Scientist: A helix tyrosine stands out at this site on the RCK N-terminal domain-containing protein from Marinomonas, and the binder is an antibody Fv.

The target sequence is MVIQLIHFFRQLFRRKAVPKKVIFIGIDYLCFSLSKSLLDNNKYAEQPIEIIAFIDDEPWNNRTQVHGVTVFSPSEISALVLKHKIDLIIQIHGESISIAENIWVGILKTKASLVTLEQTQDLATIQNLVYQACANSNNTKSSN

The starting design is VH: QVQLVQSGGGVVQPGRSLKLSCLASGYDFTKSWMNWVKQRPGRGLEWIGRIKVGTGIAHYNQDFKDRFTISRDKSKNTLYLQMNSLRPEDTAVYYCARDAFMRGYDWGQGTLVTVSS VL: DIQMTQSPSTLSASVGDRVTITCKASENIEKLLSWYQQKPGKAPKLLIYGASRLYTGVPSRFSGSGSGTDFTLTISSLQPDDFATYYCGQGVFFSVTFGQGTKVEVK

The two are predicted to dock like this:
Amino acid sequence: MVIQLIHFFRQLFRRKAVPKKVIFIGIDYLCFSLSKSLLDNNKYAEQPIEIIAFIDDEPWNNRTQVHGVTVFSPSEISALVLKHKIDLIIQIHGESISIAENIWVGILKTKASLVTLEQTQDLATIQNLVYQACANSNNTKSSN
Amino acid sequence: QVQLVQSGGGVVQPGRSLKLSCLASGYDFTKSWMNWVKQRPGRGLEWIGRIKVGTGIAHYNQDFKDRFTISRDKSKNTLYLQMNSLRPEDTAVYYCARDAFMRGYDWGQGTLVTVSS
Amino acid sequence: DIQMTQSPSTLSASVGDRVTITCKASENIEKLLSWYQQKPGKAPKLLIYGASRLYTGVPSRFSGSGSGTDFTLTISSLQPDDFATYYCGQGVFFSVTFGQGTKVEVK
Repeated sequence: MVIQLIHFFRQLFRRKAVPKKVIFIGIDYLCFSLSKSLLDNNKYAEQPIEIIAFIDDEPWNNRTQVHGVTVFSPSEISALVLKHKIDLIIQIHGESISIAENIWVGILKTKASLVTLEQTQDLATIQNLVYQACANSNNTKSSN
Repeated sequence: QVQLVQSGGGVVQPGRSLKLSCLASGYDFTKSWMNWVKQRPGRGLEWIGRIKVGTGIAHYNQDFKDRFTISRDKSKNTLYLQMNSLRPEDTAVYYCARDAFMRGYDWGQGTLVTVSS
Repeated sequence: DIQMTQSPSTLSASVGDRVTITCKASENIEKLLSWYQQKPGKAPKLLIYGASRLYTGVPSRFSGSGSGTDFTLTISSLQPDDFATYYCGQGVFFSVTFGQGTKVEVK
């Protein structure tokens, strides 16, 4: 009875975990698959993910939707980070679009956490790296 | 404008190999995924695979993975399909296609391959 | 893999008819569906992408709708140039799949 009650309360606290807000740089196939996998795993994950925006530089993709989430241009990243209090920016080397240096300067000033994943890693591995980056972003926020 | 000009088809005997070419112009070749699609006479479209030109990462339909290889030469703006151990059922028109993710395909004119003894 | 099923396989129609072709995906593909037109001896031609977005130069009598698993291509008033085979296709989940095709032929 006491052990079952402790497990029940642990389950309740897990259900109240605040989702981490993320931006994906890129909408190419691995970005698409990773983001879908993270969203599908939210009902099981200790740390749910909320995708606030995707980023792409092709004009025909601007303001379209991926997984019901709007695609924005690279120049909007810094404003989105500040407006939505983004926890993590995700990019995949070799899959994500290249971002101009002046835009990177603006992103780095926001102090949002950035994770750079490698396309040569399997999906399960890069998904776990996202959760690890989410845990590190908690530490960054608490020190501010 | 996107242009995909295909070459390298022909008549070959069963068991032989053939390499198809697709010359791309009118866009940044290295930013795109390129695809190969098979269409047997009077039949539908069957995807063979694709390659990210810039990185060389490829995805394959499992039915073709053992005999067909997709490659490219970035300096020549050319996509290739290497077809090995050809069979009579490989007789088809082969299309290259540029994939502008979420927009769909721009198609080449097709290359006929006939495999017969 | 995601299976794409078109209906009907063949459709007989007259010039001026409203033509409707359906495509059903075995899994939710959001709005990430394209429609292609193919005439005998020719390469397929992109008509519609993103389920409903008309490709440049495609006549406005073509329209698309749908989201999730059920999609529709509509030709509001069939023209002589529209007798062809139509394919739906998707390619965002690591494999590319096409519907089996719908042949629109003279009644």

What lies around that tyrosine?

Colleague: It is target Y29, beside I27 and acidic D28. F32, W60 and H67 add more rings to the site. Numbering runs sequentially along each chain. All structures and effects here are a model's predictions, plausible but never measured. We compare each variant with the template, the best design so far.

Scientist: Light R53, in CDR-L2, hydrogen-bonds to the target W60 backbone and rests against T64. True or false: light R53->V would boost affinity.

Colleague: False; predicted affinity stays about level, and the template stands. Valine makes no lasting contact, and heavy T55 slips off target Q119, so those contacts seem to add little.

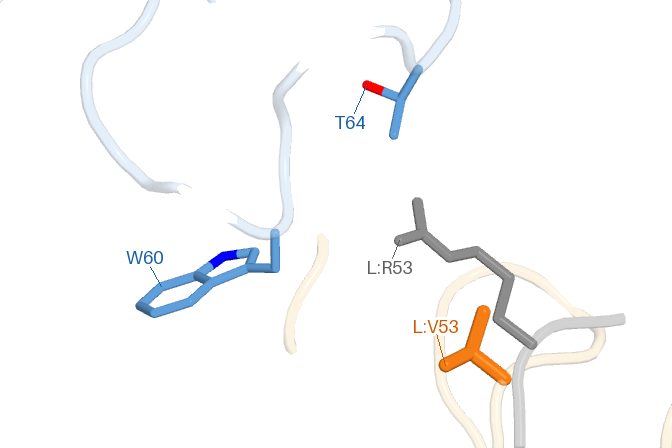
Light R53->V near target W60 and T64, with the old side chain gray, the new one orange and target residues blue. Only one of the repeated predictions is pictured each time, with dashes for its possible hydrogen bonds; the discussion ignores those that don't recur across predictions.

Scientist: Heavy D99, in CDR-H3, hydrogen-bonds to target Y29. Light E30, in CDR-L1, lies against target F32 and H67 and hydrogen-bonds to that histidine's side chain and backbone. Heavy D99->F with light E30->V: tighter, looser or the same?

Colleague: Far looser, by prediction, with no reliable pose. Both swaps replace a hydrogen-bonding carboxylate with hydrocarbon, which could leave polar partners unsatisfied, but either might be responsible.

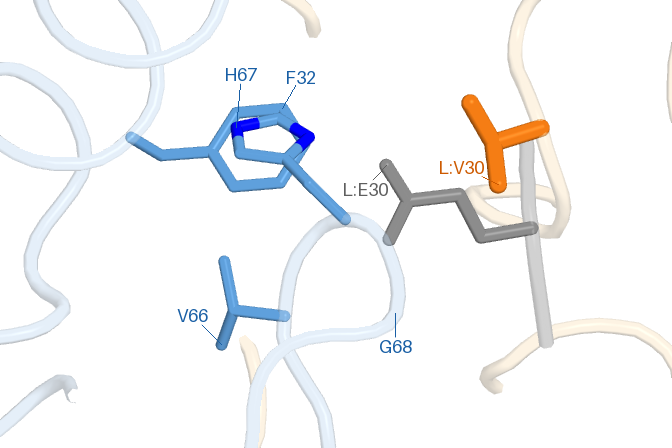
Light E30->V with target F32, V66, H67 and G68.

Scientist: Heavy T55, in CDR-H2, sits against target G94 and Q119. What does heavy T55->H do to binding when paired with light E30->V, at the H67 contact?

Colleague: Predicted binding becomes much weaker, and the model cannot place the binder with confidence. Suspicion falls on losing light E30, which both pairs share, though that swap never appears alone.

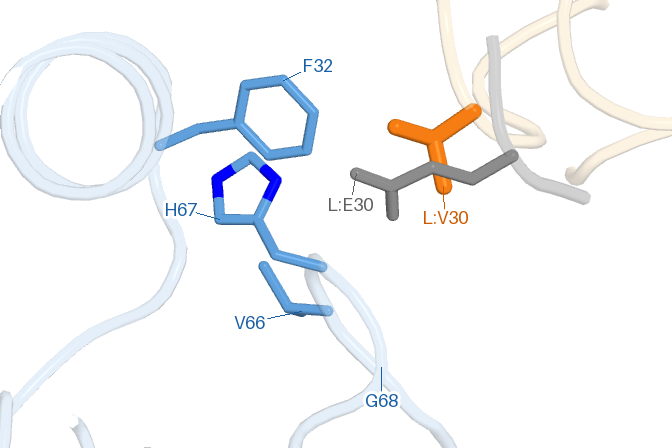
Light E30->V beside target F32, V66, H67 and G68.

Scientist: Heavy R50, in CDR-H2, lies against target Y29 and hydrogen-bonds to it. Light G91, in CDR-L3, just grazes that tyrosine. True or false: heavy R50->Y with light G91->M raises affinity.

Colleague: False; computed affinity drops steeply, and no dependable pose emerges. A rigid ring and a side chain where glycine had none may crowd Y29, though their effects can't be separated.

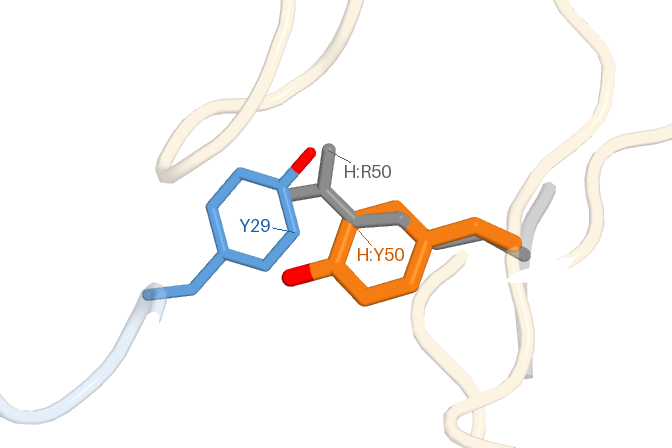
Heavy R50->Y near target Y29, with the variant laid onto the earlier design's pose.

Scientist: What's the verdict on heavy R50->W alone, at that same Y29 contact?

Colleague: Looser in the model. Tryptophan finds no stable contact. Light F94 reaches target Y29, but heavy W33 loses its hydrogen bond to target D28, and packing on Q119 and H67 thins. Arginine's flexible reach and polar tip probably suit this spot better than a large ring.

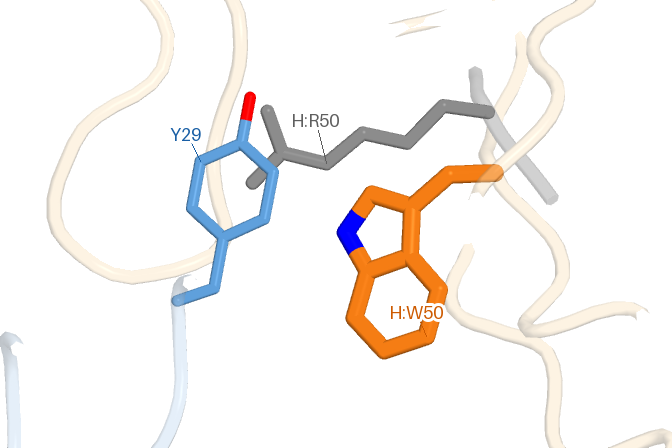
Heavy R50->W beside target Y29.

Scientist: What follows from heavy T55->S, where threonine meets target G94 and Q119?

Colleague: Very little; predicted binding is about unchanged, so the template keeps threonine. Serine only brushes Q119, suggesting that the methyl group's packing is dispensable.

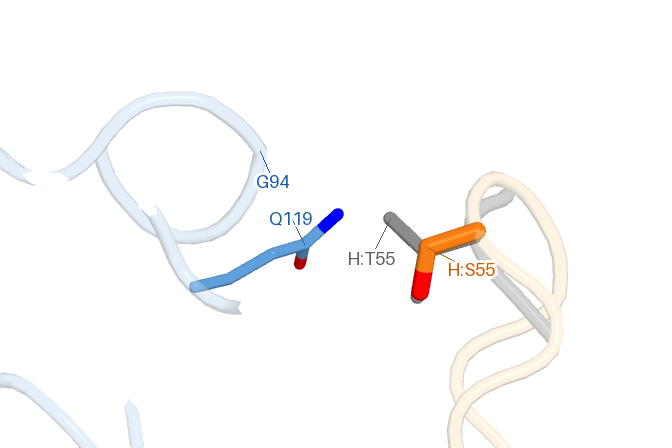
Heavy T55->S with target G94 and Q119.

Scientist: Heavy W33, in CDR-H1, covers target D28 and Y29 and hydrogen-bonds to D28. True or false: heavy W33->K improves affinity.

Colleague: False; modelled affinity goes down. Lysine still touches both and forms a salt bridge with D28, while heavy K52 gains contacts with target Y29 and E95. But Y29 loses its hydrogen bond from heavy R50 and its packing with heavy F101. The broad indole likely organizes this patch in a way that extra charge cannot.

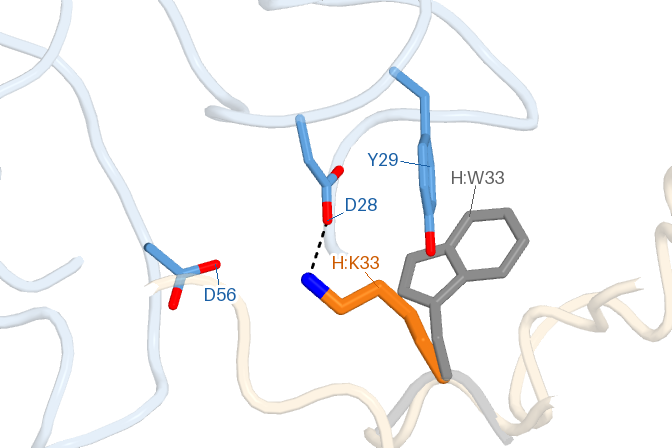
Heavy W33->K with target D28, Y29 and D56, the old binder laid onto the new pose.

Scientist: Heavy F101, in CDR-H3, nestles against target I27, Y29 and F32. Is heavy F101->M tighter, looser or the same?

Colleague: About the same, as predicted, and the template stays. Methionine lies against target D28 and Y29, while heavy M102 reaches target N61. Apparently another hydrophobic side chain can stand in for the ring.

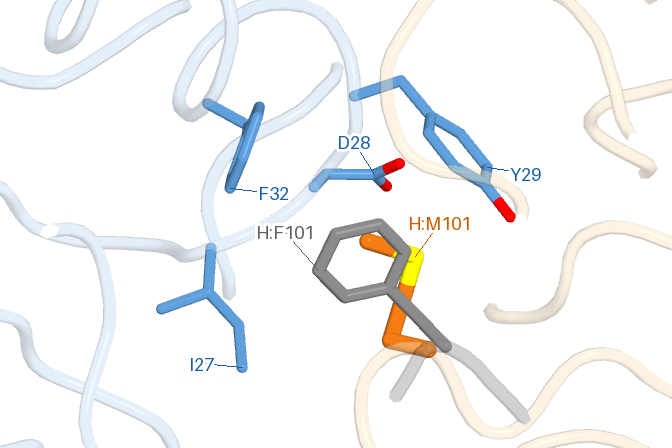
Heavy F101->M among target I27, D28, Y29 and F32.

Scientist: Take heavy F101->I in that same patch, with light V92->S, where the CDR-L3 valine touches target F32. What is the consequence?

Colleague: Predicted binding becomes stronger, and both swaps enter the template. Isoleucine fits against target I27, D28 and Y29, and its backbone hydrogen-bonds to target W60. Serine still touches F32, and heavy M102 shifts from target V66 to F32. A compact, branched side chain may let CDR-H3 settle better, but neither swap can take sole credit.

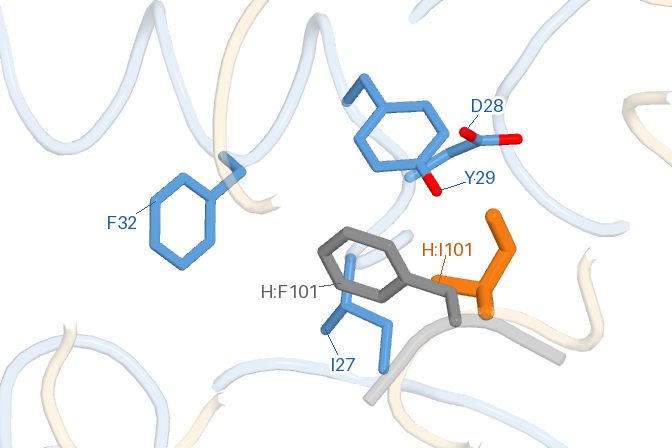
Heavy F101->I among target I27, D28, Y29 and F32.

Scientist: Light Y49, a framework residue, leans on target W60. True or false: light Y49->I boosts affinity together with heavy R50->Y, at the Y29 contact.

Colleague: False; expected affinity falls sharply, with no trustworthy pose. The pair disturbs the partners of two target rings at once, so it says little about light Y49 itself.

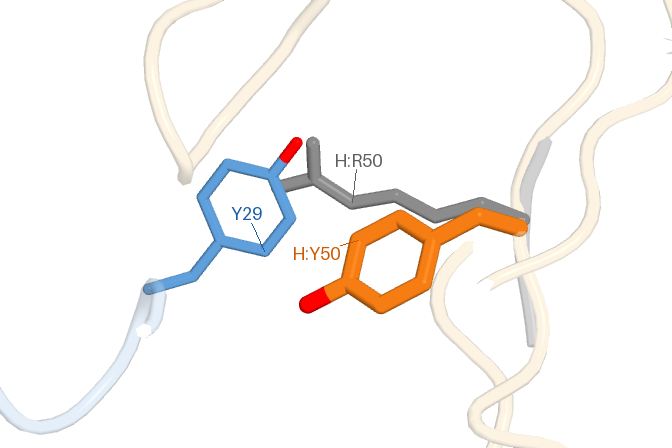
Heavy R50->Y near target Y29, the variant overlaid on the earlier design's pose.

Scientist: Heavy W33 and R50 both flank target Y29, and the tryptophan also holds D28. Your verdict on heavy W33->S with heavy R50->Y?

Colleague: Far looser, the model predicts, and it settles on no convincing pose. Serine is probably too small to replace the indole, and every variant that replaces heavy R50 with a ring has fared worse.

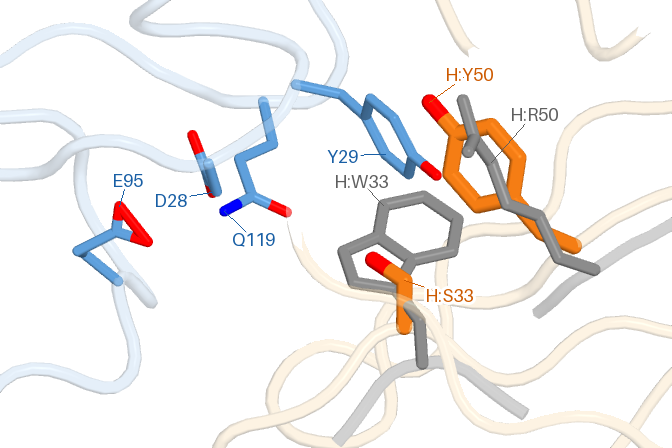
Heavy W33->S and R50->Y with target D28, Y29, E95 and Q119.

Scientist: Heavy G54, in CDR-H2, has no regular target contact. Heavy I101 touches target I27, D28 and Y29, with a backbone bond to W60. How do heavy G54->L and heavy I101->F affect binding?

Colleague: Computed binding becomes weaker. Leucine reaches target G94 and phenylalanine regains F32, but the backbone bond disappears, heavy M102 returns to target V66, and heavy W33 stops packing on D28. That fits a preference for isoleucine, although losing glycine's flexibility could also hurt.

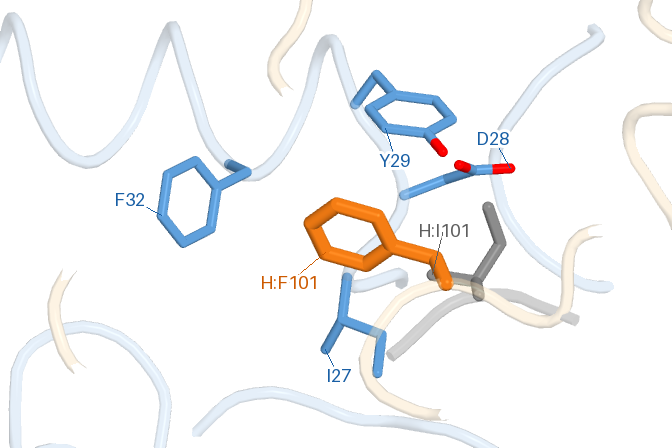
Heavy I101->F with target I27, D28, Y29 and F32.

Scientist: Heavy R103, in CDR-H3, lies against target W60. True or false: heavy R103->Y increases affinity.

Colleague: False; predicted affinity goes down. Tyrosine only skims target F32 and V66. The loop rearranges its contacts with W60, and heavy I101 leaves target D28 and Y29. Arginine against an indole can make a cation-pi interaction, which may hold the loop in position.

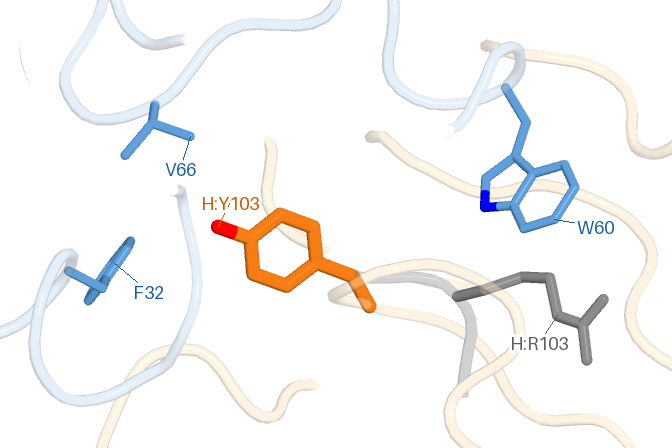
Heavy R103->Y with target F32, W60 and V66.

Scientist: Heavy I101 covers target I27, D28 and Y29, and heavy M102 touches target I27 and F32. Heavy I101->S with heavy M102->Y: tighter, looser or the same?

Colleague: Looser, by prediction. Serine makes only glancing contact with target W60 and N61. Tyrosine rests on I27 and V66 and hydrogen-bonds to the I27 backbone. That bond probably can't repay the lost hydrophobic cover over Y29, though the tyrosine may carry its own cost.

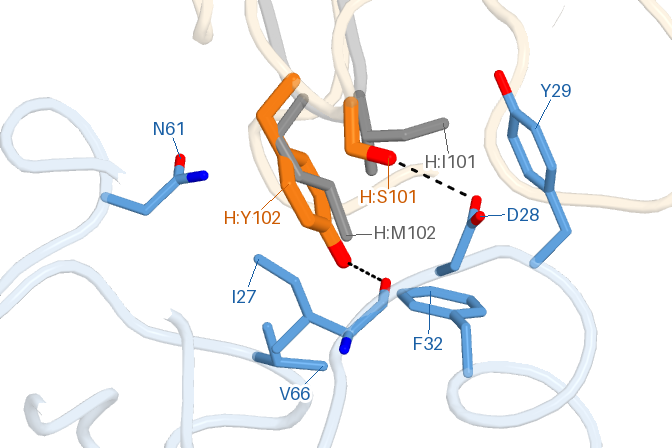
Heavy I101->S and M102->Y with target I27, D28, Y29, F32, N61 and V66.

Scientist: Light V96, in CDR-L3, makes no persistent contact with the target. What consequence does light V96->T have?

Colleague: Modelled binding becomes stronger, and the swap joins the template. Threonine also stays off the target, while heavy M102 gains contact with target N61. The contacts don't really explain the gain; an indirect effect on loop shape is possible.

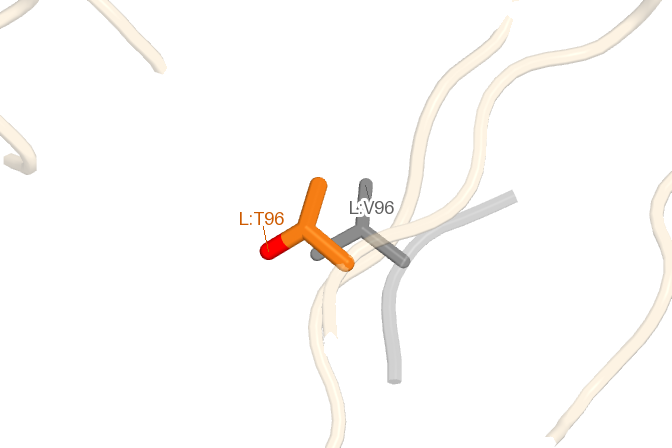
Light V96->T, with no target residue close enough to be drawn.

Scientist: Heavy T55 now touches target G94, and heavy R98, in CDR-H3, grazes target W60. True or false: heavy T55->D with heavy R98->K boosts affinity.

Colleague: False; predicted affinity falls a long way. Aspartate hydrogen-bonds to target Q119 and heavy I57 reaches target T120, but lysine holds no contact. Heavy W33 loses its bond to D28, heavy A100 its packing on W60, and heavy I101 its backbone bond to W60. Arginine may brace CDR-H3, or the added negative charge may be unwelcome on this acidic face.

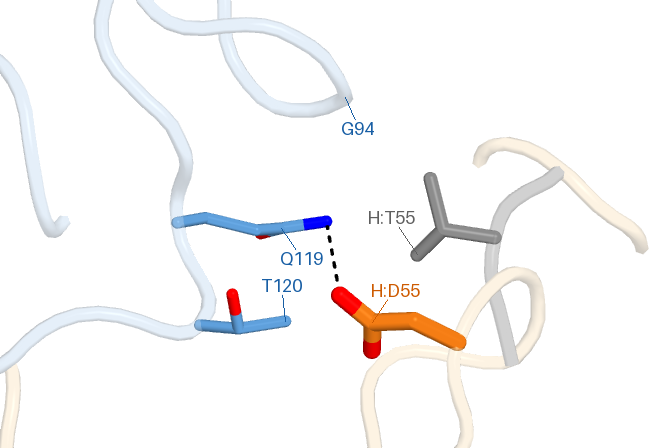
Heavy T55->D with target G94, Q119 and T120.

Scientist: Which design comes out best overall?

Colleague: The one carrying heavy F101->I, light V92->S and light V96->T. It is predicted to bind better than the start, with a confidently modelled interface.

Its sequence is VH: QVQLVQSGGGVVQPGRSLKLSCLASGYDFTKSWMNWVKQRPGRGLEWIGRIKVGTGIAHYNQDFKDRFTISRDKSKNTLYLQMNSLRPEDTAVYYCARDAIMRGYDWGQGTLVTVSS VL: DIQMTQSPSTLSASVGDRVTITCKASENIEKLLSWYQQKPGKAPKLLIYGASRLYTGVPSRFSGSGSGTDFTLTISSLQPDDFATYYCGQGSFFSTTFGQGTKVEVK

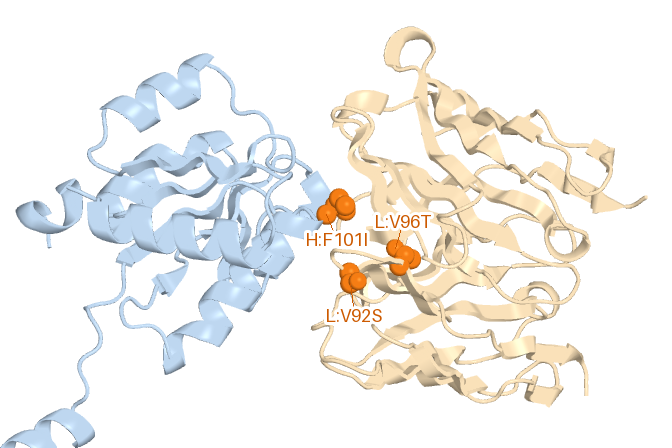
The whole final complex, with the target pale blue, the binder pale orange and side chains that differ from the start as orange spheres.

Scientist: So what does this target want from a binder?

Colleague: The predictions favor enclosing target D28 and Y29 with tryptophan at heavy 33 and arginine at heavy 50. Heavy D99 supplies a hydrogen bond to Y29, and heavy K31 and K52 form salt bridges with target D57 and D28.

Over target I27, Y29 and F32, they favor hydrophobic side chains, with isoleucine at heavy 101 and methionine at heavy 102. Target W60 suits heavy R103 and A100, plus a backbone bond from heavy I101. Light E30 looks worth keeping for target H67, though that evidence comes from paired swaps. Small hydroxyl side chains suit light 92 and 96, while light 53 tolerates valine and heavy 55 tolerates serine.

The predictions argue against aromatic rings at heavy 50 or 103, and against trading away heavy W33 or the hydrophobic bulk at heavy 101. Here a new salt bridge or hydrogen bond is no expected gain if the contacts around target D28, Y29 and W60 loosen in exchange.